Side-chain swaps in a nanobody against ester cyclase

The target is ester cyclase: MSTETSRRLVARFYDEVLNGRHLEVIDEIAAPDYLENDPLPGQGDGREGLHDRVSALVSALEPHFTVEDVIAEGDRIVVRWRHRGTHVGTFLGVPATGKAFDIAGIDIYRVAGDRLAEHWHVVDQLAMLAQLGLLPAPEGAAP

The starting nanobody, numbered sequentially along its chain: EVQLVESGGGVVQPGGSLRLSCVASRITIKNADMAWYRQTPGNQRDWLATILKDNLMAYADSVKGRFTVSRDNAKNTVYLQMNSLRPEDTALYYCRDINHNYWGQGTLVTVSS

A model of the two together, with the target as the first chain:
Amino acid sequence: MSTETSRRLVARFYDEVLNGRHLEVIDEIAAPDYLENDPLPGQGDGREGLHDRVSALVSALEPHFTVEDVIAEGDRIVVRWRHRGTHVGTFLGVPATGKAFDIAGIDIYRVAGDRLAEHWHVVDQLAMLAQLGLLPAPEGAAP
Amino acid sequence: EVQLVESGGGVVQPGGSLRLSCVASRITIKNADMAWYRQTPGNQRDWLATILKDNLMAYADSVKGRFTVSRDNAKNTVYLQMNSLRPEDTALYYCRDINHNYWGQGTLVTVSS
Repeated sequence: MSTETSRRLVARFYDEVLNGRHLEVIDEIAAPDYLENDPLPGQGDGREGLHDRVSALVSALEPHFTVEDVIAEGDRIVVRWRHRGTHVGTFLGVPATGKAFDIAGIDIYRVAGDRLAEHWHVVDQLAMLAQLGLLPAPEGAAP
Repeated sequence: EVQLVESGGGVVQPGGSLRLSCVASRITIKNADMAWYRQTPGNQRDWLATILKDNLMAYADSVKGRFTVSRDNAKNTVYLQMNSLRPEDTALYYCRDINHNYWGQGTLVTVSS
């Protein structure tokens, strides 16, 4: 798999789909049997599930992703990013806080047939919960 | 079919404590994001607390420092420890599997003198 293909897939997913809200691009860059290893609540199977995932992120978080690093080796792409957004909808069962966040994370993809075919991630969820004011109160600080 | 059964509700005086339990069947809670909600008549359900599958915990401001969510994977049970209870905590308390959007039937908590 070429470095050019990997960079094209990343640019299209992060810039066009996630930041640009062009969800139709998913049909061009993701395999029909797309496999998700770290699903969001309610994310179904396949490429349709990826549509649902992105739609949920957009509606709940108003995301903007900045790609900081792209590493491609074999059939794997690793993307290190920052995710800035505002918690304006229900996410992980938590109603909107109206608060902004800026967190780091990593996406890992398997590529097949010049398409994203499989996904894993690590997200700094602790930082997100802290920035949204959702972590438990310190000992003895109960109101 | 997934079942969530809440228990441990009852009548308690202001300042008292209760521990609610939510026993799950046909799912394994260690792989689930679980939450507690409460509802008063004529109102929408209010979110209280979430425990994610990686054991990160989140709380609403109204219950921070008074309520603690936890899980016991061996018993397939999620708990809500409620301390320093107030009359405004009187409600029907629900457990929820966020991933599959399953709800229990609720357990009633009444805080009164």

Every structure and binding outcome here comes from computation rather than experiment.

Round 1 swaps A58S in the binder's CDR2, and the predicted effect is strongly unfavorable for binding. In the starting design, which serves as the baseline, A58 rests against target L134. With serine there, the model cannot place the binder reliably. Serine adds only a hydroxyl, so a likely cause is the cost of burying a polar group against a leucine. The swap is dropped.

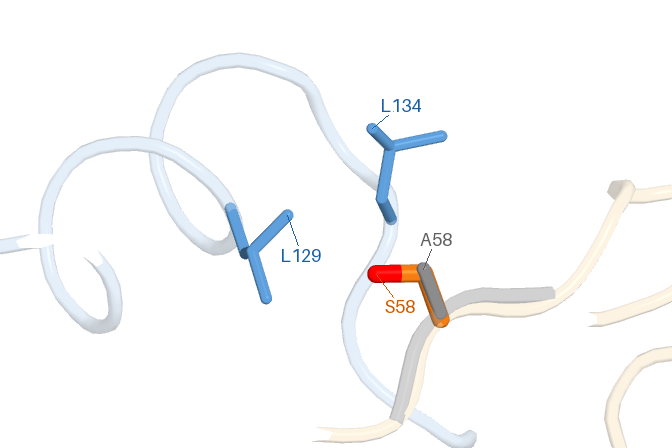
A58S overlaid on the earlier pose near target L129 and L134, with the old side chain gray, the new one orange and target residues blue. Here and below, any dashes link polar atoms that lie close in one sampled model; a bond that most other predictions lack is treated as absent in the text.

Round 2 pairs T50A with L56A, both in CDR2, and the model says they greatly weaken the interface. In the baseline, T50 only grazes target L92 and V94, while L56 lies against Q125, L126 and L129 on a target helix. The variant has no dependable pose. Removing the leucine's hydrophobic bulk looks like the larger loss, though this round cannot separate the two swaps. Neither is kept.

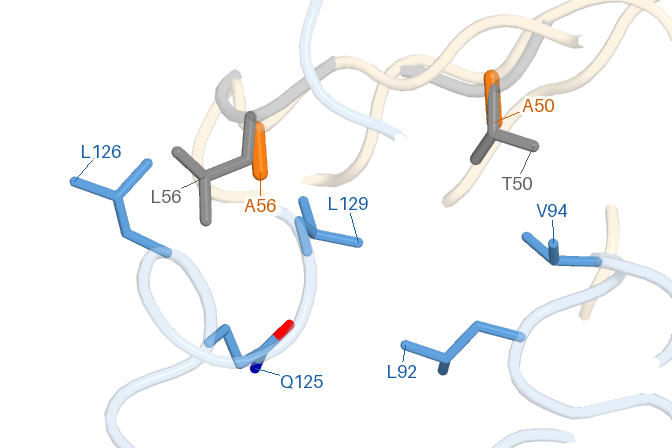
T50A and L56A overlaid on the earlier pose, with target L92, V94, Q125, L126 and L129.

In round 3, the variant with A58D and Y59E falls far below the baseline in predicted binding. Binder A58 touches target L134, and Y59 makes a backbone-to-backbone hydrogen bond with that same residue while leaning on target P136. After the swaps, no trustworthy placement emerges. Two carboxylates probably suit this nonpolar loop poorly, since they would shed water without gaining a charged partner. The baseline stands.

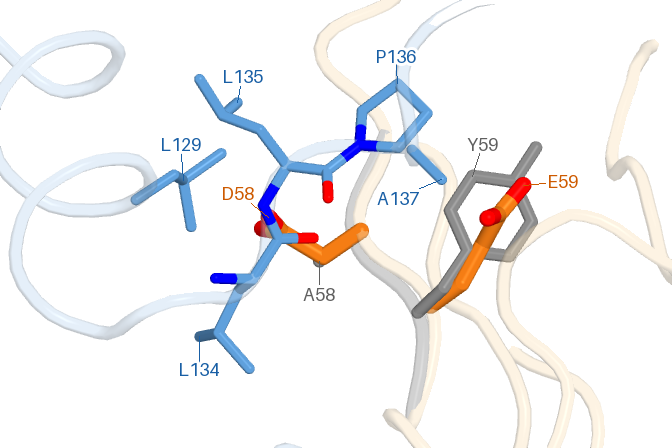
A58D and Y59E overlaid on the earlier pose, with target L129 and L134 through A137.

Round 4 brings L56Y and Y59F, and the binder's modelled hold on the target is much looser. The pose becomes uncertain, so the old contacts of L56 with the target helix and of Y59 with target L134 and P136 cannot be followed. Phenylalanine keeps the ring and backbone at 59, which makes the bulky tyrosine at 56 the likelier problem, although neither swap is tested alone. Both are discarded.

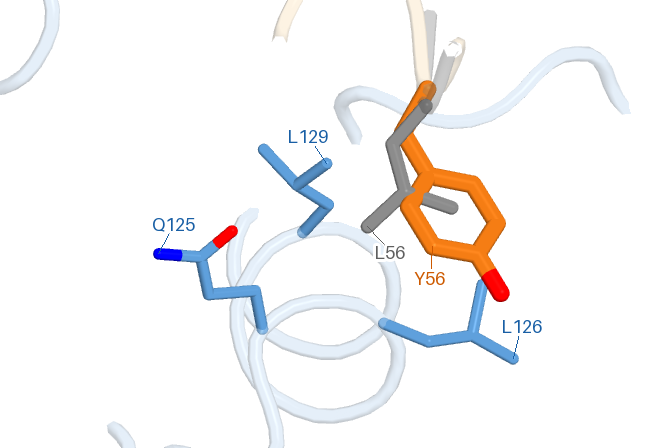
L56Y with target Q125, L126 and L129.

Round 5 makes I98A and N99S in CDR3, with an unfavorable predicted effect on binding. Baseline I98 nestles against target P41, L92 and G93, bridging two loops, while N99 only brushes target P41 and G42. The model finds no convincing arrangement for the variant. Alanine may be too short to bridge those loops, but the serine could also contribute. The starting design remains the baseline.

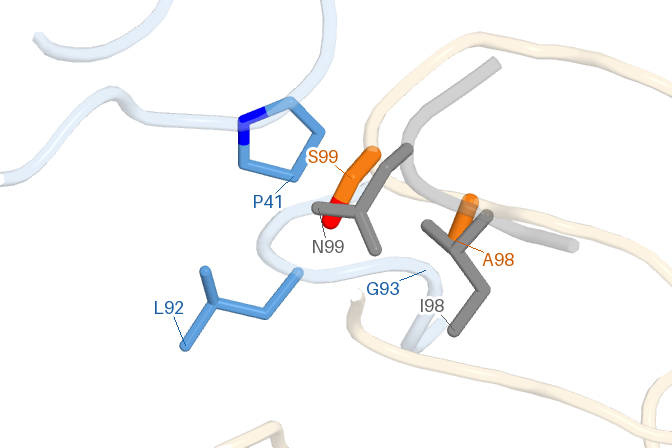
I98A and N99S with target P41, L92 and G93.

Round 6 combines N55G and M57V in CDR2, and the model says they strengthen the interface. Binder position 55 has no lasting contact with the target before or after. M57 only skims target L129, L134, L135 and P136, whereas V57 settles against P136. A short, branched side chain may meet the proline ring more steadily than a flexible methionine, and glycine may ease the CDR2 turn. This round does not divide the credit, and both swaps enter the baseline.

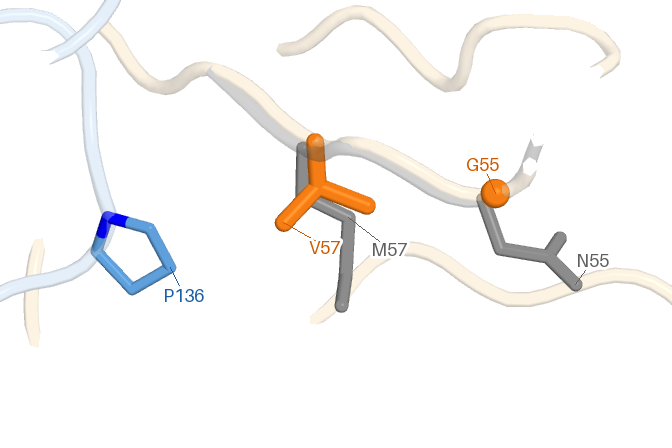
N55G and M57V with target P136.

In round 7, the L56A variant's predicted binding underperforms the new baseline by a wide margin. The leucine's contacts with target Q125, L126 and L129 give way to an unresolved pose. This isolates one half of round 2 and shows that trimming L56 is enough to do the damage, presumably because a methyl group cannot cover the helix face. L56 stays.

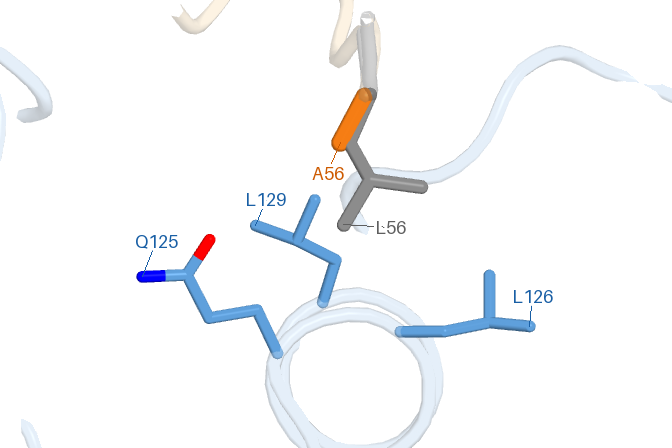
L56A overlaid on the earlier pose, with target Q125, L126 and L129.

Round 8 introduces T50I and N99M, and the computed hold on the target is far looser. Binder I50 presses on target V94, which threonine only grazes. In the current baseline, N99 forms a backbone-to-backbone hydrogen bond with target G42, and M99 trades it for contact with target P39, L40 and P41. Added hydrophobic contact is therefore no guarantee of improvement. The larger side chains may shift the backbone out of its hydrogen-bonding position. Neither swap is kept.

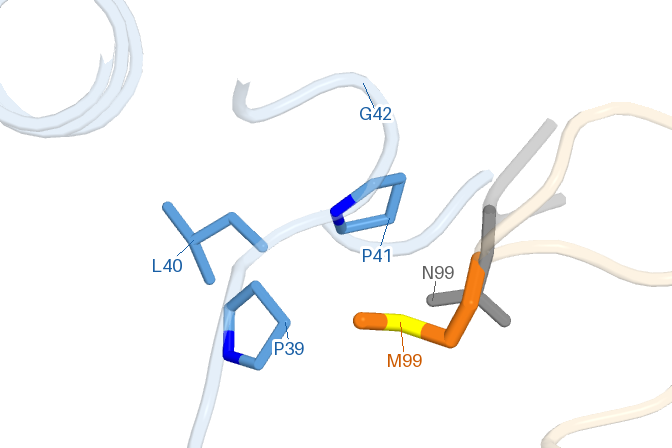
N99M with target P39, L40, P41 and G42.

Round 9 swaps Y59I, and the predicted effect is favorable for binding. Like the tyrosine, I59 hydrogen-bonds through its backbone to target L134 and lies against target P136. Elsewhere, binder T50 gains a hydrogen bond to the backbone of target L92. The aromatic ring is evidently dispensable, and a smaller aliphatic side chain may let CDR2 seat a little differently, which could account for the new bond. I59 joins the baseline.

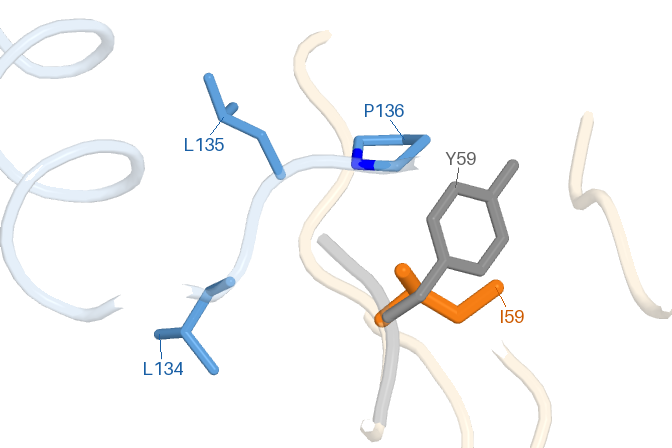
Y59I with target L134, L135 and P136.

Round 10 pairs L56R with A58V, and the model says the interface weakens severely. In the baseline, L56 covers the target helix and A58 touches target L129 and L134. The variant adopts a different pose, with R56 against target P95 and V58 against target A96, T97 and G98. A charge at 56, extra bulk at 58, or both may be incompatible with the original fit. The baseline is unchanged.

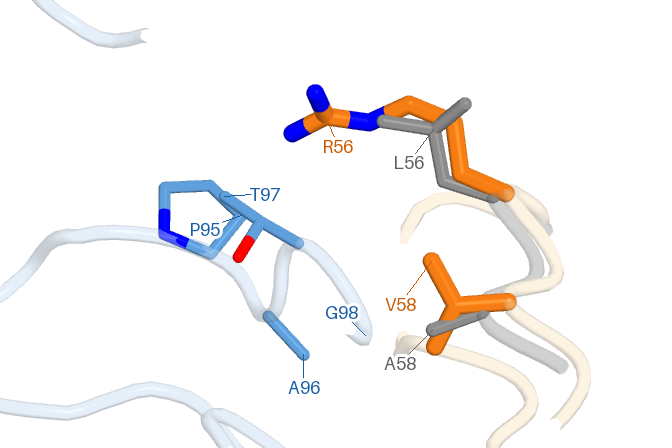
L56R and A58V with target P95, A96, T97 and G98, the earlier binder overlaid on the variant.

In round 11, the variant carrying L56I and I98T trails far behind the baseline in predicted binding. The swaps alter both the contact with the target helix and the one with target P41, L92 and G93, and no reliable pose results. Isoleucine branches closer to the backbone than leucine, and threonine is smaller and more polar than isoleucine. Either difference could spoil a close fit. Both swaps are dropped.

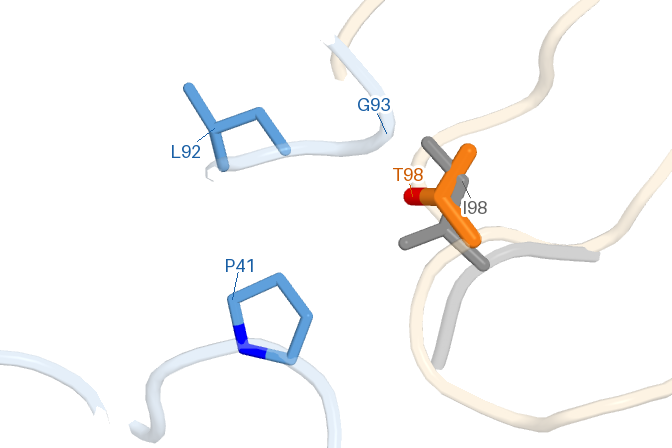
I98T overlaid on the earlier pose, with target P41, L92 and G93.

Round 12 makes V57M, restoring the starting residue, and the modelled hold on the target is looser. Both side chains reach target P136, but with methionine the neighboring binder residue A58 loses its contact with target L129. Because G55 is still present, this supports a contribution from valine itself in round 6, perhaps through steadying the strand that carries A58. V57 stays.

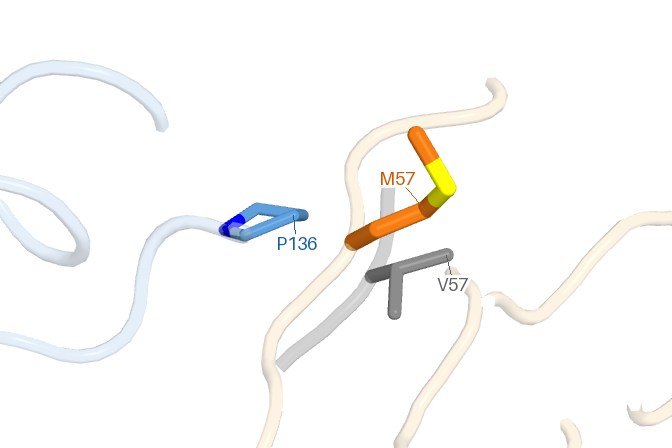
V57M with target P136.

Round 13 swaps in L56D and A58I, with a strongly unfavorable predicted effect on binding. Baseline L56 and A58 together cover target Q125, L126, L129 and L134, whereas the variant cannot be placed with any certainty. Aspartate offers a short, charged side chain to a leucine-rich surface, and isoleucine may crowd a space that fits alanine. Neither is carried forward.

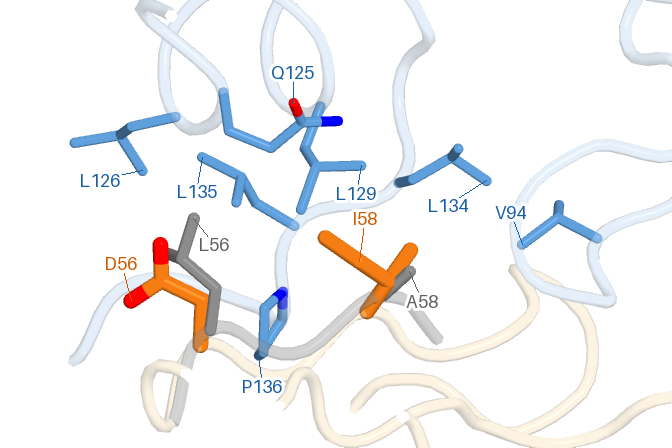
L56D and A58I overlaid on the earlier pose, with target residues including Q125, L126, L129 and L134.

Round 14 combines L56D with I59Y, and the model says they sharply weaken the interface. With no settled pose, the baseline's contacts with the target helix and with target L134 and P136 can no longer be assigned. Tyrosine at 59 supports a pose in earlier baselines, so the aspartate is the likelier main cause, though undoing round 9 may add to the loss. The baseline stands.

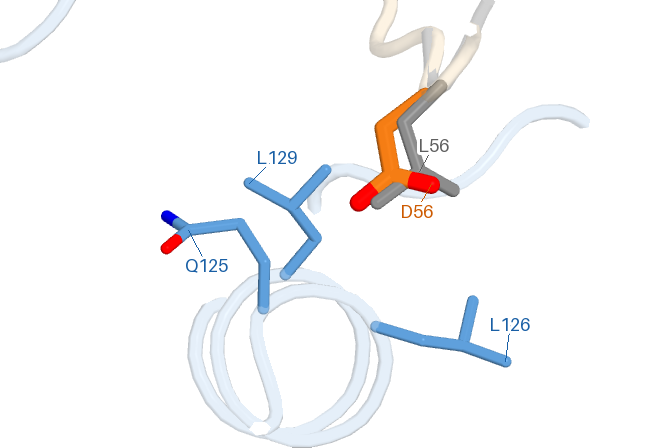
L56D overlaid on the earlier pose, with target Q125, L126 and L129.

In round 15, the I98W variant's predicted binding greatly underperforms the baseline. Isoleucine fits against target P41, L92 and G93, while tryptophan leaves the binder's position in doubt. Hydrophobic character alone does not seem sufficient here, and the broad, rigid indole is probably too large for the space between the target loops. I98 stays.

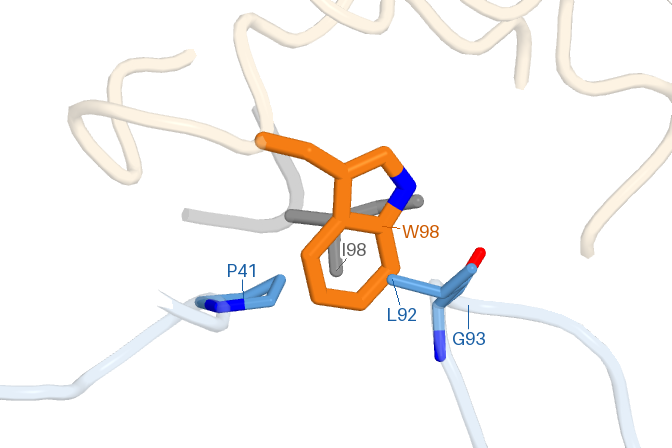
I98W with target P41, L92 and G93.

Round 16 brings D54Y and I59M in CDR2, and the computed hold on the target is tighter. Binder position 54 makes no persistent target contact as either residue. M59 keeps the backbone hydrogen bond with target L134 and the contact with target P136, and the binder's framework residue K64 regains a contact with L134 seen in the starting design. Methionine's flexibility or the loss of a charge at 54 might help, but the contacts do not show which swap matters. Both are kept.

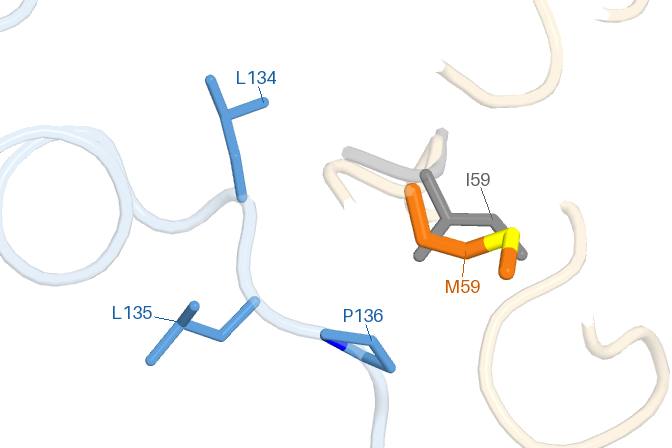
I59M with target L134, L135 and P136.

The best design is the round 16 variant, which carries D54Y, N55G, M57V and Y59M relative to the start. Its predicted binding is far better than the starting design's, and its interface is modelled with confidence.

Its sequence: EVQLVESGGGVVQPGGSLRLSCVASRITIKNADMAWYRQTPGNQRDWLATILKYGLVAMADSVKGRFTVSRDNAKNTVYLQMNSLRPEDTALYYCRDINHNYWGQGTLVTVSS

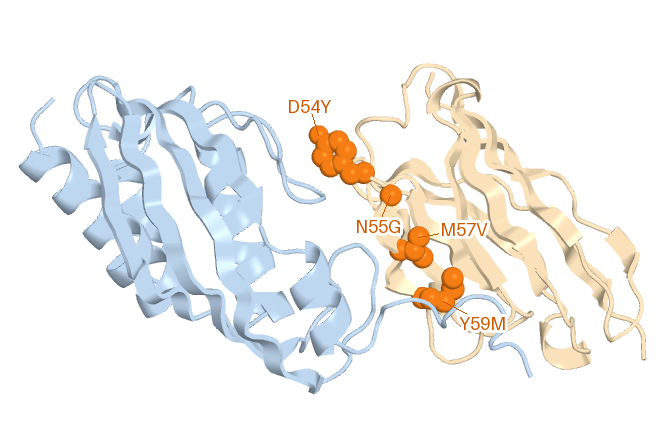
The final complex, with the target pale blue, the binder pale orange and the side chains that differ from the start as orange spheres.

The predictions favor a binder that meets this target's leucines and prolines with closely sized nonpolar side chains. On the binder, that means leucine at 56 against target Q125, L126 and L129, alanine at 58 beside target L129, and isoleucine at 98 against target P41, L92 and G93. Every variant that alters one of these three fares worse. Beside target P136, valine is preferred to methionine at 57. Position 59 does better with isoleucine than with tyrosine, and also accepts methionine, which is tested only alongside D54Y.

The modelled hydrogen bonds all go to the target's backbone: binder Y37 to G93, T50 to L92, M59 to L134, K64 to G133 and L135, and N99 to G42. Binder W47 covers target G93, V94, P95 and L134, and binder L52 meets target L92 and Q125, though neither is varied. Binder positions 54 and 55 lack steady contacts and tolerate the swaps tried. The predictions argue against shrinking or charging position 56, adding polarity or bulk at 58, making 98 much smaller or larger, and placing larger hydrophobic residues at 50 and 99 together.